# A minibinder against a DapH/DapD/GlmU-related protein

The starting design was a 71-residue minibinder that lay along the N-terminal stretch of a DapH/DapD/GlmU-related protein from Actinomycetes and reached over to its C-terminal tail. Every structure and every effect on binding described here was computed, and none was measured.

Target sequence: MRIEVDGRIGDDVLIANGVGIVGREDHDMAQVGISIRDSRWVGRFPDEMSHITVVGSDVWIGYAATVLSGVTIGDSSIIGAGAVVTRSIPSNSIAVGNPARVVGTRFDEVAFVEHWEALNSAGIVRMTA

Starting binder sequence: VIPFKDLDNLPVIESDGPSVRISEDSSGRKIITFYLANFPSDEELWRKMQELRRKYGKNTTMYFRRRHPPQ

The two are predicted to dock like this:
């Protein structure tokens, strides 16, 4: 697993092997006359180039998935193996593919409420809506 | 939730060298910040995350920052 972004991670997250949480724009690609090797780098220009990434609580990121910077993966969501997450994923969602698309919910509305009542009672805290 | 700009204003209650800083928010929740540049590998980062989750339990929020703030 590789994490190369500024961000947050919630409670009780499972991140499988081979997952990368990586910068969308680690190098400035628009500098005419400057090779990519010599381009501005996010590590030196974080205020301009870093995109905050959030992995919510109770999230499962499947084997070899890629998460680009600047997205939020909502609480209780599941990212399918090999998925490429380029946009934020709502809470309680199952997302798969490249680019990742939401294909369903993890729980129905009633079960989701009951799920989080139990998790909150165990001290696990929501991070996302 | 603490915005990244406000992390540097939290009182540090513990640190593990340049790699990890532990603070507390106003509700007593532990705020653990990992400075990615100061970890030798992703395996060491993940191992440290698991260690601190066990030590402080579920009342934690984990932040990742690419670099240590200026001293």
């Amino acid at each position: 697993m590789r994490i190369e972004v500024d961000g947050r991670i919630g409670d009780d997250v499972l991140i499988a092997n081979g997952v990368g949480i990586v910068g969308r724009e680690d190098h400035d690609m628009a500098q005419v006359g400057i090779s990519i090797r010599d381009s501005r780098w996010v590590g030196r220009f974080p205020d301009e180039m870093s995109h905050i990434t959030v992995v919510g609580s109770d999230v499962w990121i499947g084997y070899a998935a890629t998460v680009l910077s600047g997205v939020t993966i909502g609480d209780s969501s599941i990212i399918g193996a090999g998925a490429v997450v380029t946009r934020s994923i709502p809470s309680n969602s199952i997302a798969v593919g490249n680019p990742a698309r939401v294909v369903g919910t993890r729980f129905d509305e009633v079960a989701f409420v009951e799920h989080w009542e139990a998790l909150n009672s165990a001290g696990i805290v929501r991070m996302t809506a | 939730v603490i915005p990244f700009k406000d992390l540097d204003n939290l009182p540090v209650i513990e640190s593990d060298g340049p790699s990890v800083r532990i603070s507390e928010d106003s509700s007593g929740r532990k705020i653990i910040t990992f400075y990615l540049a100061n970890f030798p590998s992703d395996e060491e980062l993940w191992r440290k995350m698991q260690e601190l989750r066990r030590k402080y339990g579920k009342n934690t929020t984990m932040y990742f920052r690419r670099r240590h703030p200026p001293q």

The binder's fourth strand paired with the target, Met62 and Phe64 making backbone hydrogen bonds to target Ile9 and Gly7. In the following loop, Arg66 reached target Glu4, Asp6 and Asp26. The binder's second helix covered target Met1 and Arg2, while its Arg29 and Lys58 lay against the tail.

Each trial was built on the best design so far, the baseline, and compared with it. Substituted residues always belong to the binder.

## Trial 1: Thr60

The first substitution was alanine in place of Thr60, a fourth-strand residue that only grazed target Asp11. It made predicted binding essentially no different, and the baseline stood. Alanine grazed Asp11 too, suggesting that the threonine hydroxyl contributed little.

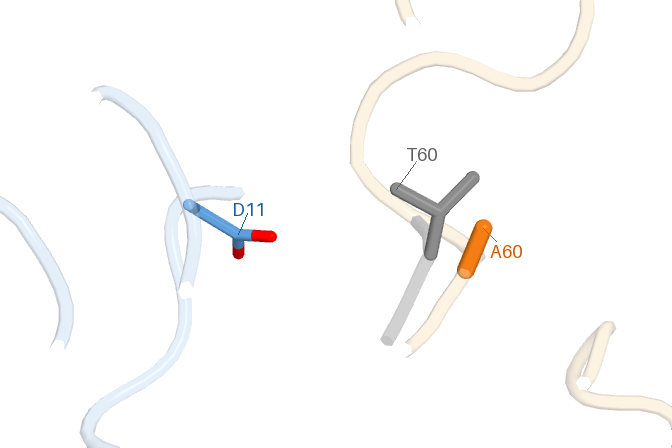
Alanine (orange) in place of Thr60 (gray), with target Asp11 in blue. In every panel, a dashed line is a polar contact in that particular model; the text counts only contacts that most of the models share.

## Trial 2: Thr60

Next came asparagine in place of Thr60, at the same glancing contact with target Asp11. Here the substitution kept modelled binding steady and was not retained. The amide found no new partner on the target.

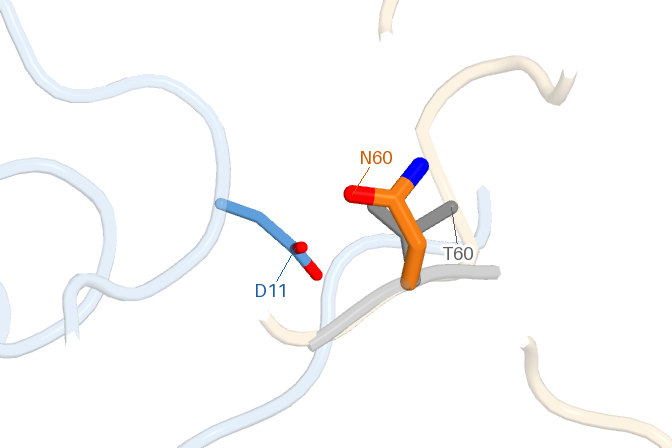
Asparagine in place of Thr60, beside target Asp11.

## Trial 3: Asp42 and Arg53

The second helix received tryptophan in place of Asp42 and asparagine in place of Arg53. Asp42 had rested against target Met1 and formed a salt bridge with Arg2; Arg53 had bonded to target Asp11 and the Gly10 backbone.

This binder was predicted to underperform the baseline and was dropped. It could not be placed reliably on the target, so no contacts explain the loss. The bulky indole may have fitted poorly, but either change could be responsible.

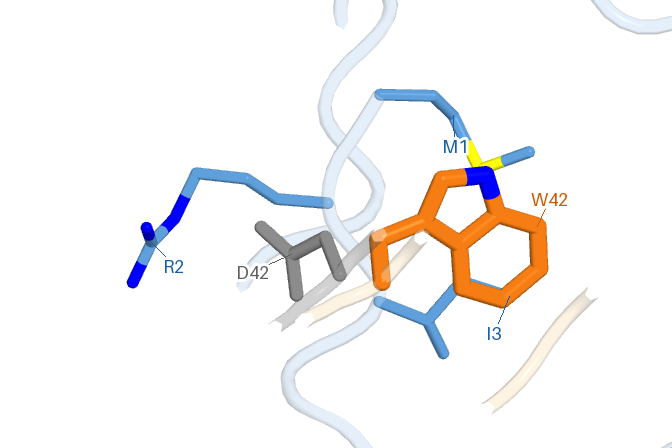
Tryptophan in place of Asp42, with target Met1, Arg2 and Ile3.

## Trial 4: Arg29

On the third strand, Arg29 formed a salt bridge with target Asp11 and leaned on Val125. What was modelled was lysine in place of Arg29, and it appeared to leave binding unaffected, so arginine stayed. Lysine held no lasting contact, while binder Arg66 gained packing against target Glu4. The contacts of Arg29 were probably worth little.

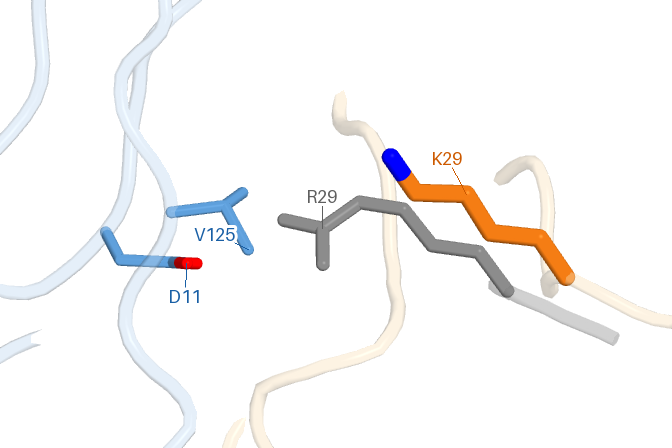
Lysine in place of Arg29, with target Asp11 and Val125.

## Trial 5: Met62

This trial put isoleucine in place of Met62, whose backbone paired with target Ile9. In silico, affinity hardly moved, and methionine was kept. Isoleucine preserved the pairing and added packing against Ile9, but binder Arg29 lost its salt bridge and Arg66 its packing against target Asp6. Gains and losses may have cancelled.

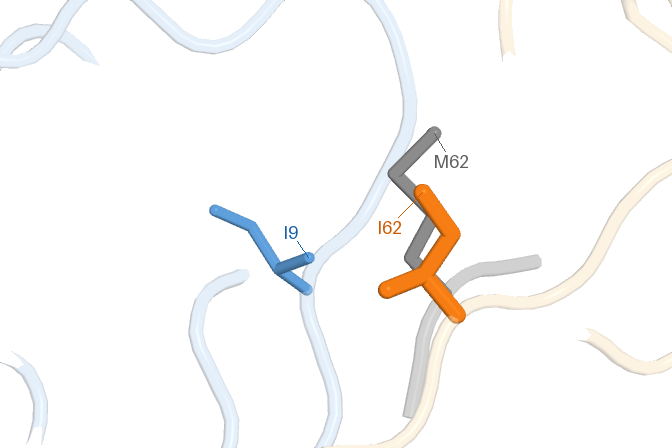
Isoleucine in place of Met62, opposite target Ile9.

## Trial 6: Lys58 and Asn59

The loop before the fourth strand took arginine in place of both Lys58, which touched target Ile124, and Asn59, which had no consistent partner. With the pair installed, the binder was predicted to bind better, and it became the baseline.

Arg58 formed a salt bridge with target Asp12 and Arg59 brushed Gly123, while binder Arg53 let go of target Gly10 and Asp11. Extra positive charge plausibly suited this acidic target loop, although neither arginine was tested alone.

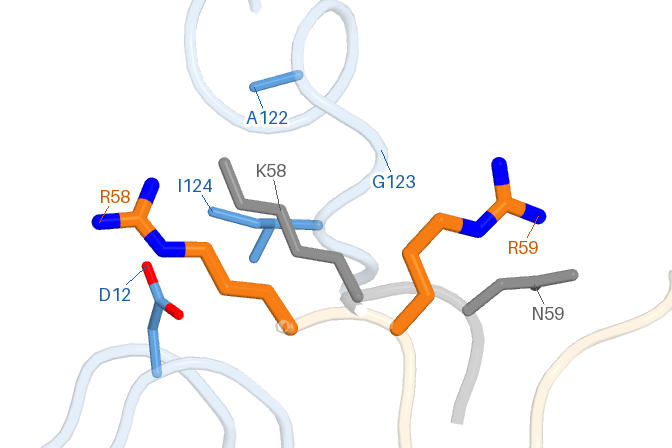
Arginines in place of Lys58 and Asn59, with target Asp12, Ala122, Gly123 and Ile124.

## Trial 7: Met49 and Arg66

Arginine in place of Met49 came with methionine in place of Arg66. Met49, on the second helix, had covered target Met1 and Ile3. Arg66 had hydrogen-bonded to target Glu4 and Asp6, touched Val5 and paired with Asp26.

The substitutions made computed binding weaker and were discarded. No dependable arrangement of the complex emerged, but a charge on a hydrophobic patch and a lost charge at an acidic one are both plausible costs.

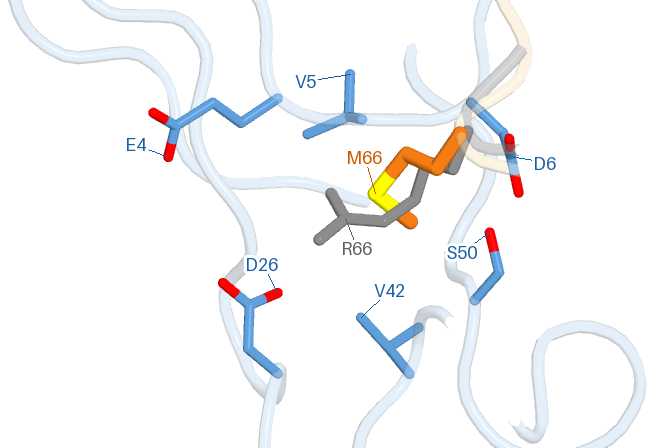
Methionine in place of Arg66, with target residues including Glu4, Val5, Asp6 and Asp26.

## Trial 8: Phe4

The first helix took histidine in place of Phe4, whose ring lay on target Asp6, Gly7 and Ile52. Here predicted binding held steady, and phenylalanine remained. Histidine still covered Gly7 and Ile52, and traded the Asp6 contact for a hydrogen bond to the Gly7 backbone. Binder Arg29 and Arg66 also gained some packing. Either flat ring seemed adequate.

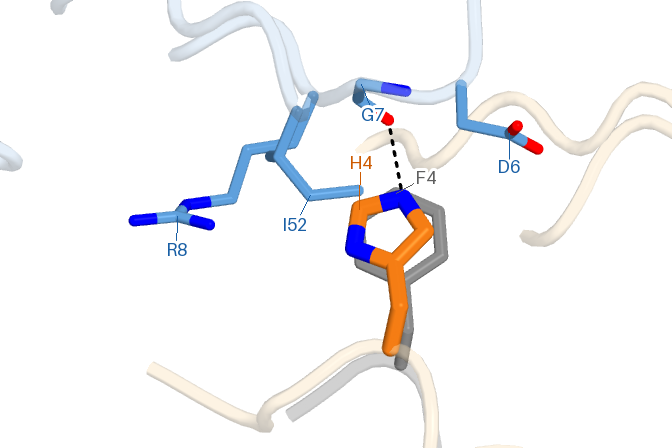
Histidine in place of Phe4, with target Asp6, Gly7, Arg8 and Ile52.

## Trial 9: Arg65 and Arg67

This trial combined histidine in place of Arg65 with methionine in place of Arg67. Arg65, on the fourth strand, had skimmed target Asp6; Arg67, in the next loop, had contacted target Pro46 and formed a salt bridge with Asp47.

The variant fell short of the baseline in predicted binding and was set aside. Its position on the target was uncertain, so blaming the loss of positive charge near acidic residues is only an inference.

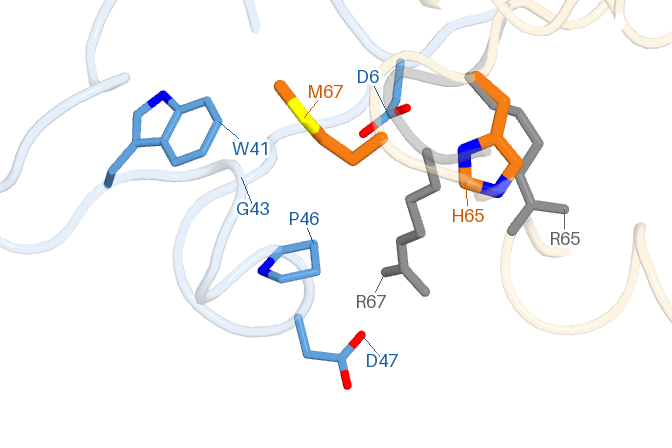
Histidine in place of Arg65 and methionine in place of Arg67, with target residues including Asp6, Pro46 and Asp47.

## Trial 10: Arg59 and Arg66

Lysine went in place of Arg59, which lightly touched target Gly123, and proline in place of Arg66, the partner of target Glu4, Val5, Asp6 and Asp26. When modelled, the pair appeared to impair binding and was rejected.

Lysine kept the light touch. Proline still lay on Val5 and Asp6 but, lacking both a guanidinium and a backbone NH, made none of arginine's polar bonds. That seems the likelier cost, and a new salt bridge from binder Arg65 to target Asp6 did not rescue the design.

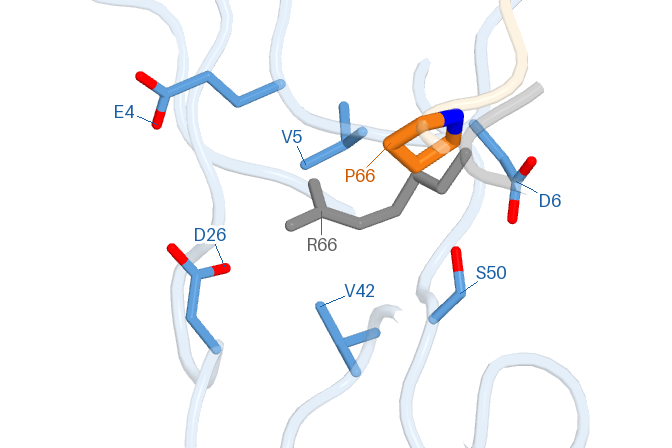
Proline in place of Arg66, with target residues including Glu4, Val5, Asp6 and Asp26.

## Trial 11: Arg58 and Phe64

Glutamate in place of Arg58 accompanied isoleucine in place of Phe64. The arginine had paired with target Asp12, and the ring had rested on target Ile3 and Ile9. In silico, affinity fell, and neither change was kept. With no trustworthy model of the complex, repulsion from Asp12 and poorer hydrophobic packing both remained possible causes.

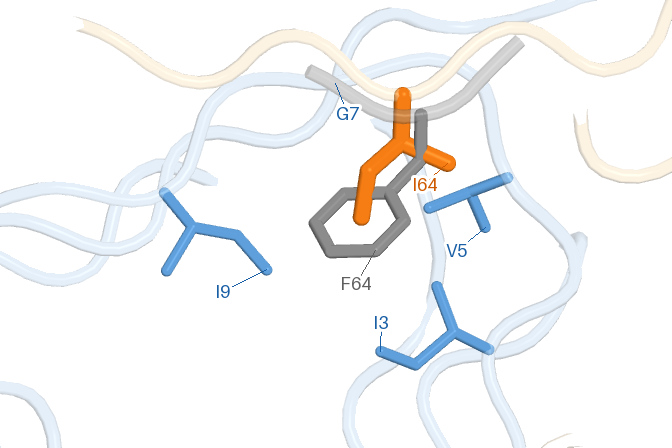
Isoleucine in place of Phe64, with target Ile3, Val5, Gly7 and Ile9.

## Trial 12: Thr60 and Met62

The fourth strand received asparagine in place of Thr60, which skimmed target Gly10 and Asp11, and histidine in place of Met62, the backbone partner of target Ile9. With both present, the binder was expected to bind about the same, and the baseline stood.

Asparagine made only glancing contacts, histidine kept the pairing, and binder Val1 picked up target Met127. Position 62 seemed to work mainly through its backbone.

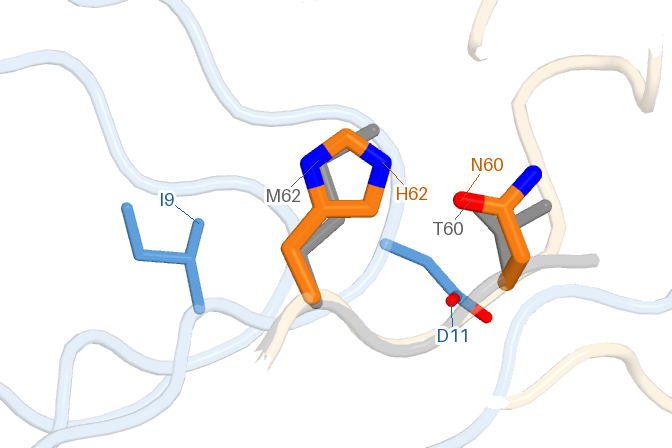
Asparagine in place of Thr60 and histidine in place of Met62, with target Ile9 and Asp11.

## Trial 13: Trp46

On the second helix, glutamate went in place of Trp46, which lay against target Met1. The substitution made predicted binding stronger and was carried forward. Glutamate kept the packing and added a hydrogen bond to the Met1 backbone. A carboxylate probably suited the free amino end of the chain as modelled, a feature that would differ if the natural protein extends further.

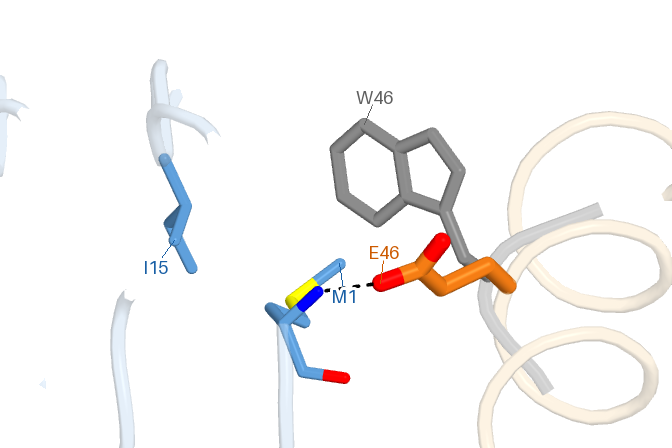
Glutamate in place of Trp46, with target Met1 and Ile15.

## Trial 14: Asp42 and Arg53

The same helix took serine in place of Asp42, still salt-bridged to target Arg2, and lysine in place of Arg53, by now without a stable partner. Here the pair raised computed binding and entered the baseline.

Serine stayed against Arg2 without the salt bridge, lysine just reached target Val13, and binder Leu36 slipped off target Ile3. These contacts do not explain the gain, and neither substitution can be credited alone.

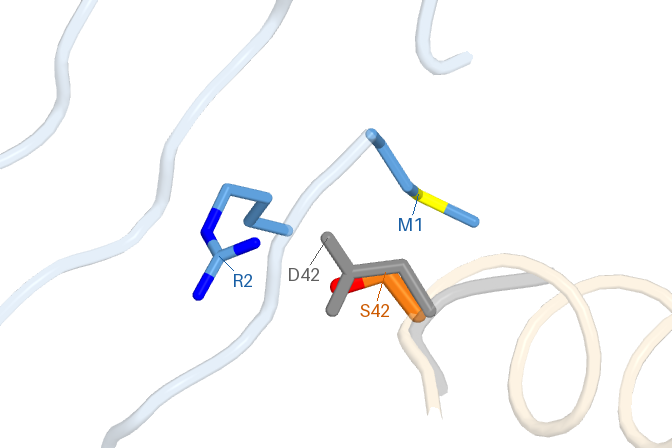
Serine in place of Asp42, with target Met1 and Arg2.

## Trial 15: Arg58 and Pro69

Lysine in place of Arg58 was combined with phenylalanine in place of Pro69. Arg58 had engaged target Asp12 and Ile124, while Pro69, near the binder's C terminus, had no regular contact. This binder was predicted to underperform the baseline and was dropped.

Lysine kept the Asp12 salt bridge but lost Ile124, phenylalanine found no partner, and binder Thr61 left target Met127. Arginine may offer more than charge here, though an effect of replacing proline cannot be excluded.

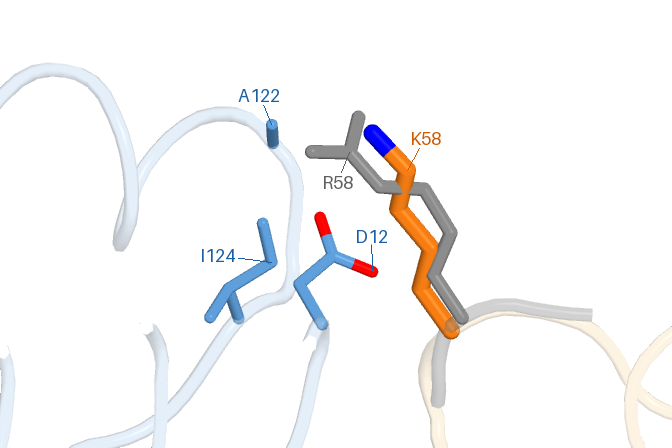
Lysine in place of Arg58, with target Asp12, Ala122 and Ile124.

## Trial 16: Phe64

Isoleucine in place of Phe64, the ring over target Ile3 and Ile9, was now modelled alone. It appeared to impair binding, so phenylalanine stayed. The backbone bond to target Gly7 and the Ile3 contact survived, but Ile9 was lost, and binder Arg66 came off target Val5. The shorter, branched side chain apparently could not span both isoleucines.

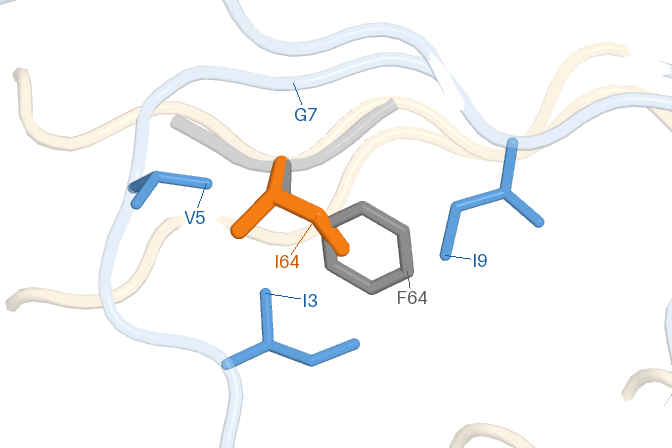
Isoleucine in place of Phe64, facing target Ile3, Val5, Gly7 and Ile9.

## Trial 17: Arg29

This trial put tyrosine in place of Arg29, which paired with target Asp11, bonded to the Gly123 backbone and touched Val125. In silico, affinity rose, giving a new baseline.

Tyrosine hydrogen-bonded to target Asp11 and the Val125 backbone, and packed against both residues and Met127. The backbones of binder Arg59 and Thr60 also gained bonds to Asp11, and Arg59 bonded to the Gly123 backbone. A ring with a hydroxyl probably suited this partly polar, partly hydrophobic site and helped seat the neighbouring loop.

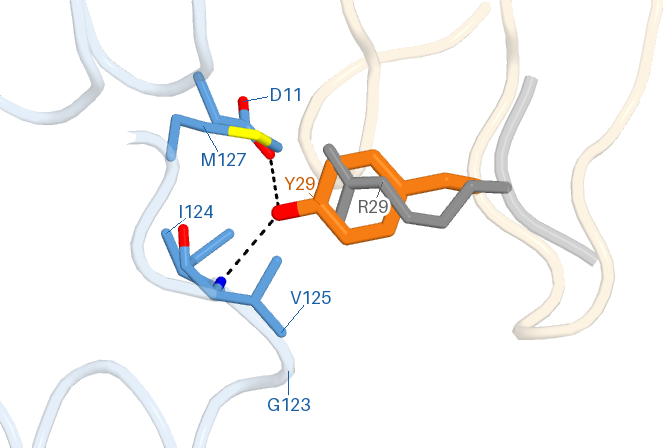
Tyrosine in place of Arg29, with target Asp11, Gly123, Ile124, Val125 and Met127.

## Trial 18: Gly57 and Met62

Alanine went in place of Gly57, a loop residue grazing target Asp11, and aspartate in place of Met62, opposite target Ile9. With these installed, the binder was predicted to bind far worse, and both were rejected.

The strand pairing persisted, but alanine made no lasting contact, binder Tyr29 lost target Met127 and its bond to Val125, and binder Ser42 came off target Arg2. Aspartate favors strands poorly and brought a charge near Ile9, while alanine may have strained a loop that needed glycine. Either could have shifted the interface.

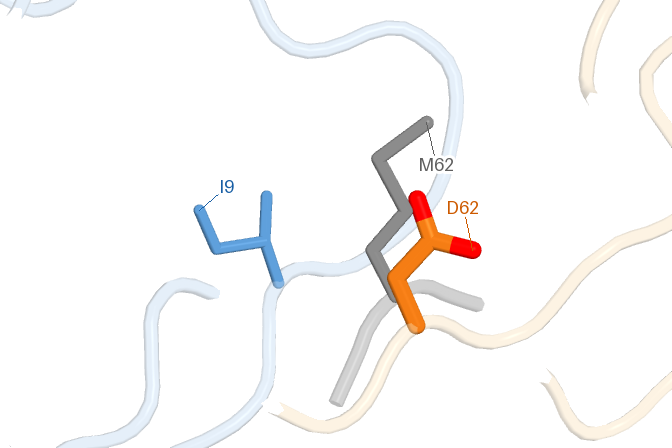
Aspartate in place of Met62, opposite target Ile9.

## The final design and what the target favors

The best design came from trial 17. It carried Tyr29, Ser42, Glu46, Lys53, Arg58 and Arg59, had a confidently modelled interface, and was predicted to bind far better than the start.

Final binder sequence: VIPFKDLDNLPVIESDGPSVRISEDSSGYKIITFYLANFPSSEELERKMQELKRKYGRRTTMYFRRRHPPQ

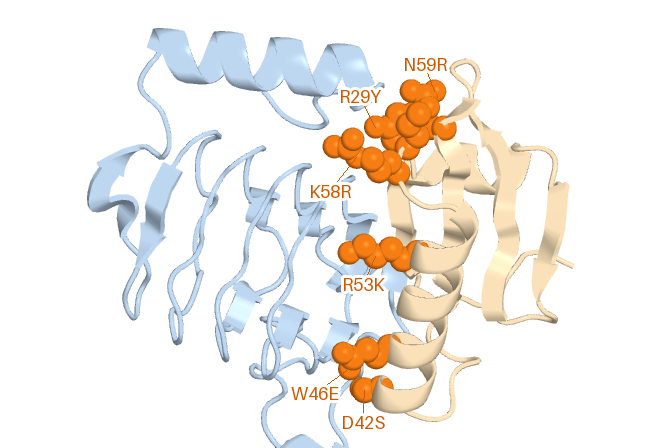
The final complex, with the target pale blue, the binder pale orange and the side chains that differ from the start as orange spheres.

The predictions favor a binder that pairs a strand with target Gly7 and Ile9 and lays an aromatic ring, Phe64, across target Ile3 and Ile9. On either side of that strand they favor arginines facing acidic patches: Arg58 at target Asp12, with Arg59 alongside, and Arg66 and Arg67 at target Asp26 and Asp47. The evidence for these arginines came entirely from paired substitutions.

Single substitutions support tyrosine at binder position 29, linking target Asp11 to the tail, and glutamate at 46, meeting target Met1. Serine at 42 was favored together with lysine at 53. There was latitude at position 60, at 4 for histidine, and at 62 for isoleucine or histidine.

The predictions argue against shortening Phe64 to isoleucine. Less certainly, since these changes came in pairs, they also argue against removing the flanking arginines, putting a charge at 49, combining tryptophan at 42 with asparagine at 53 and, above all, combining aspartate at 62 with the loss of Gly57.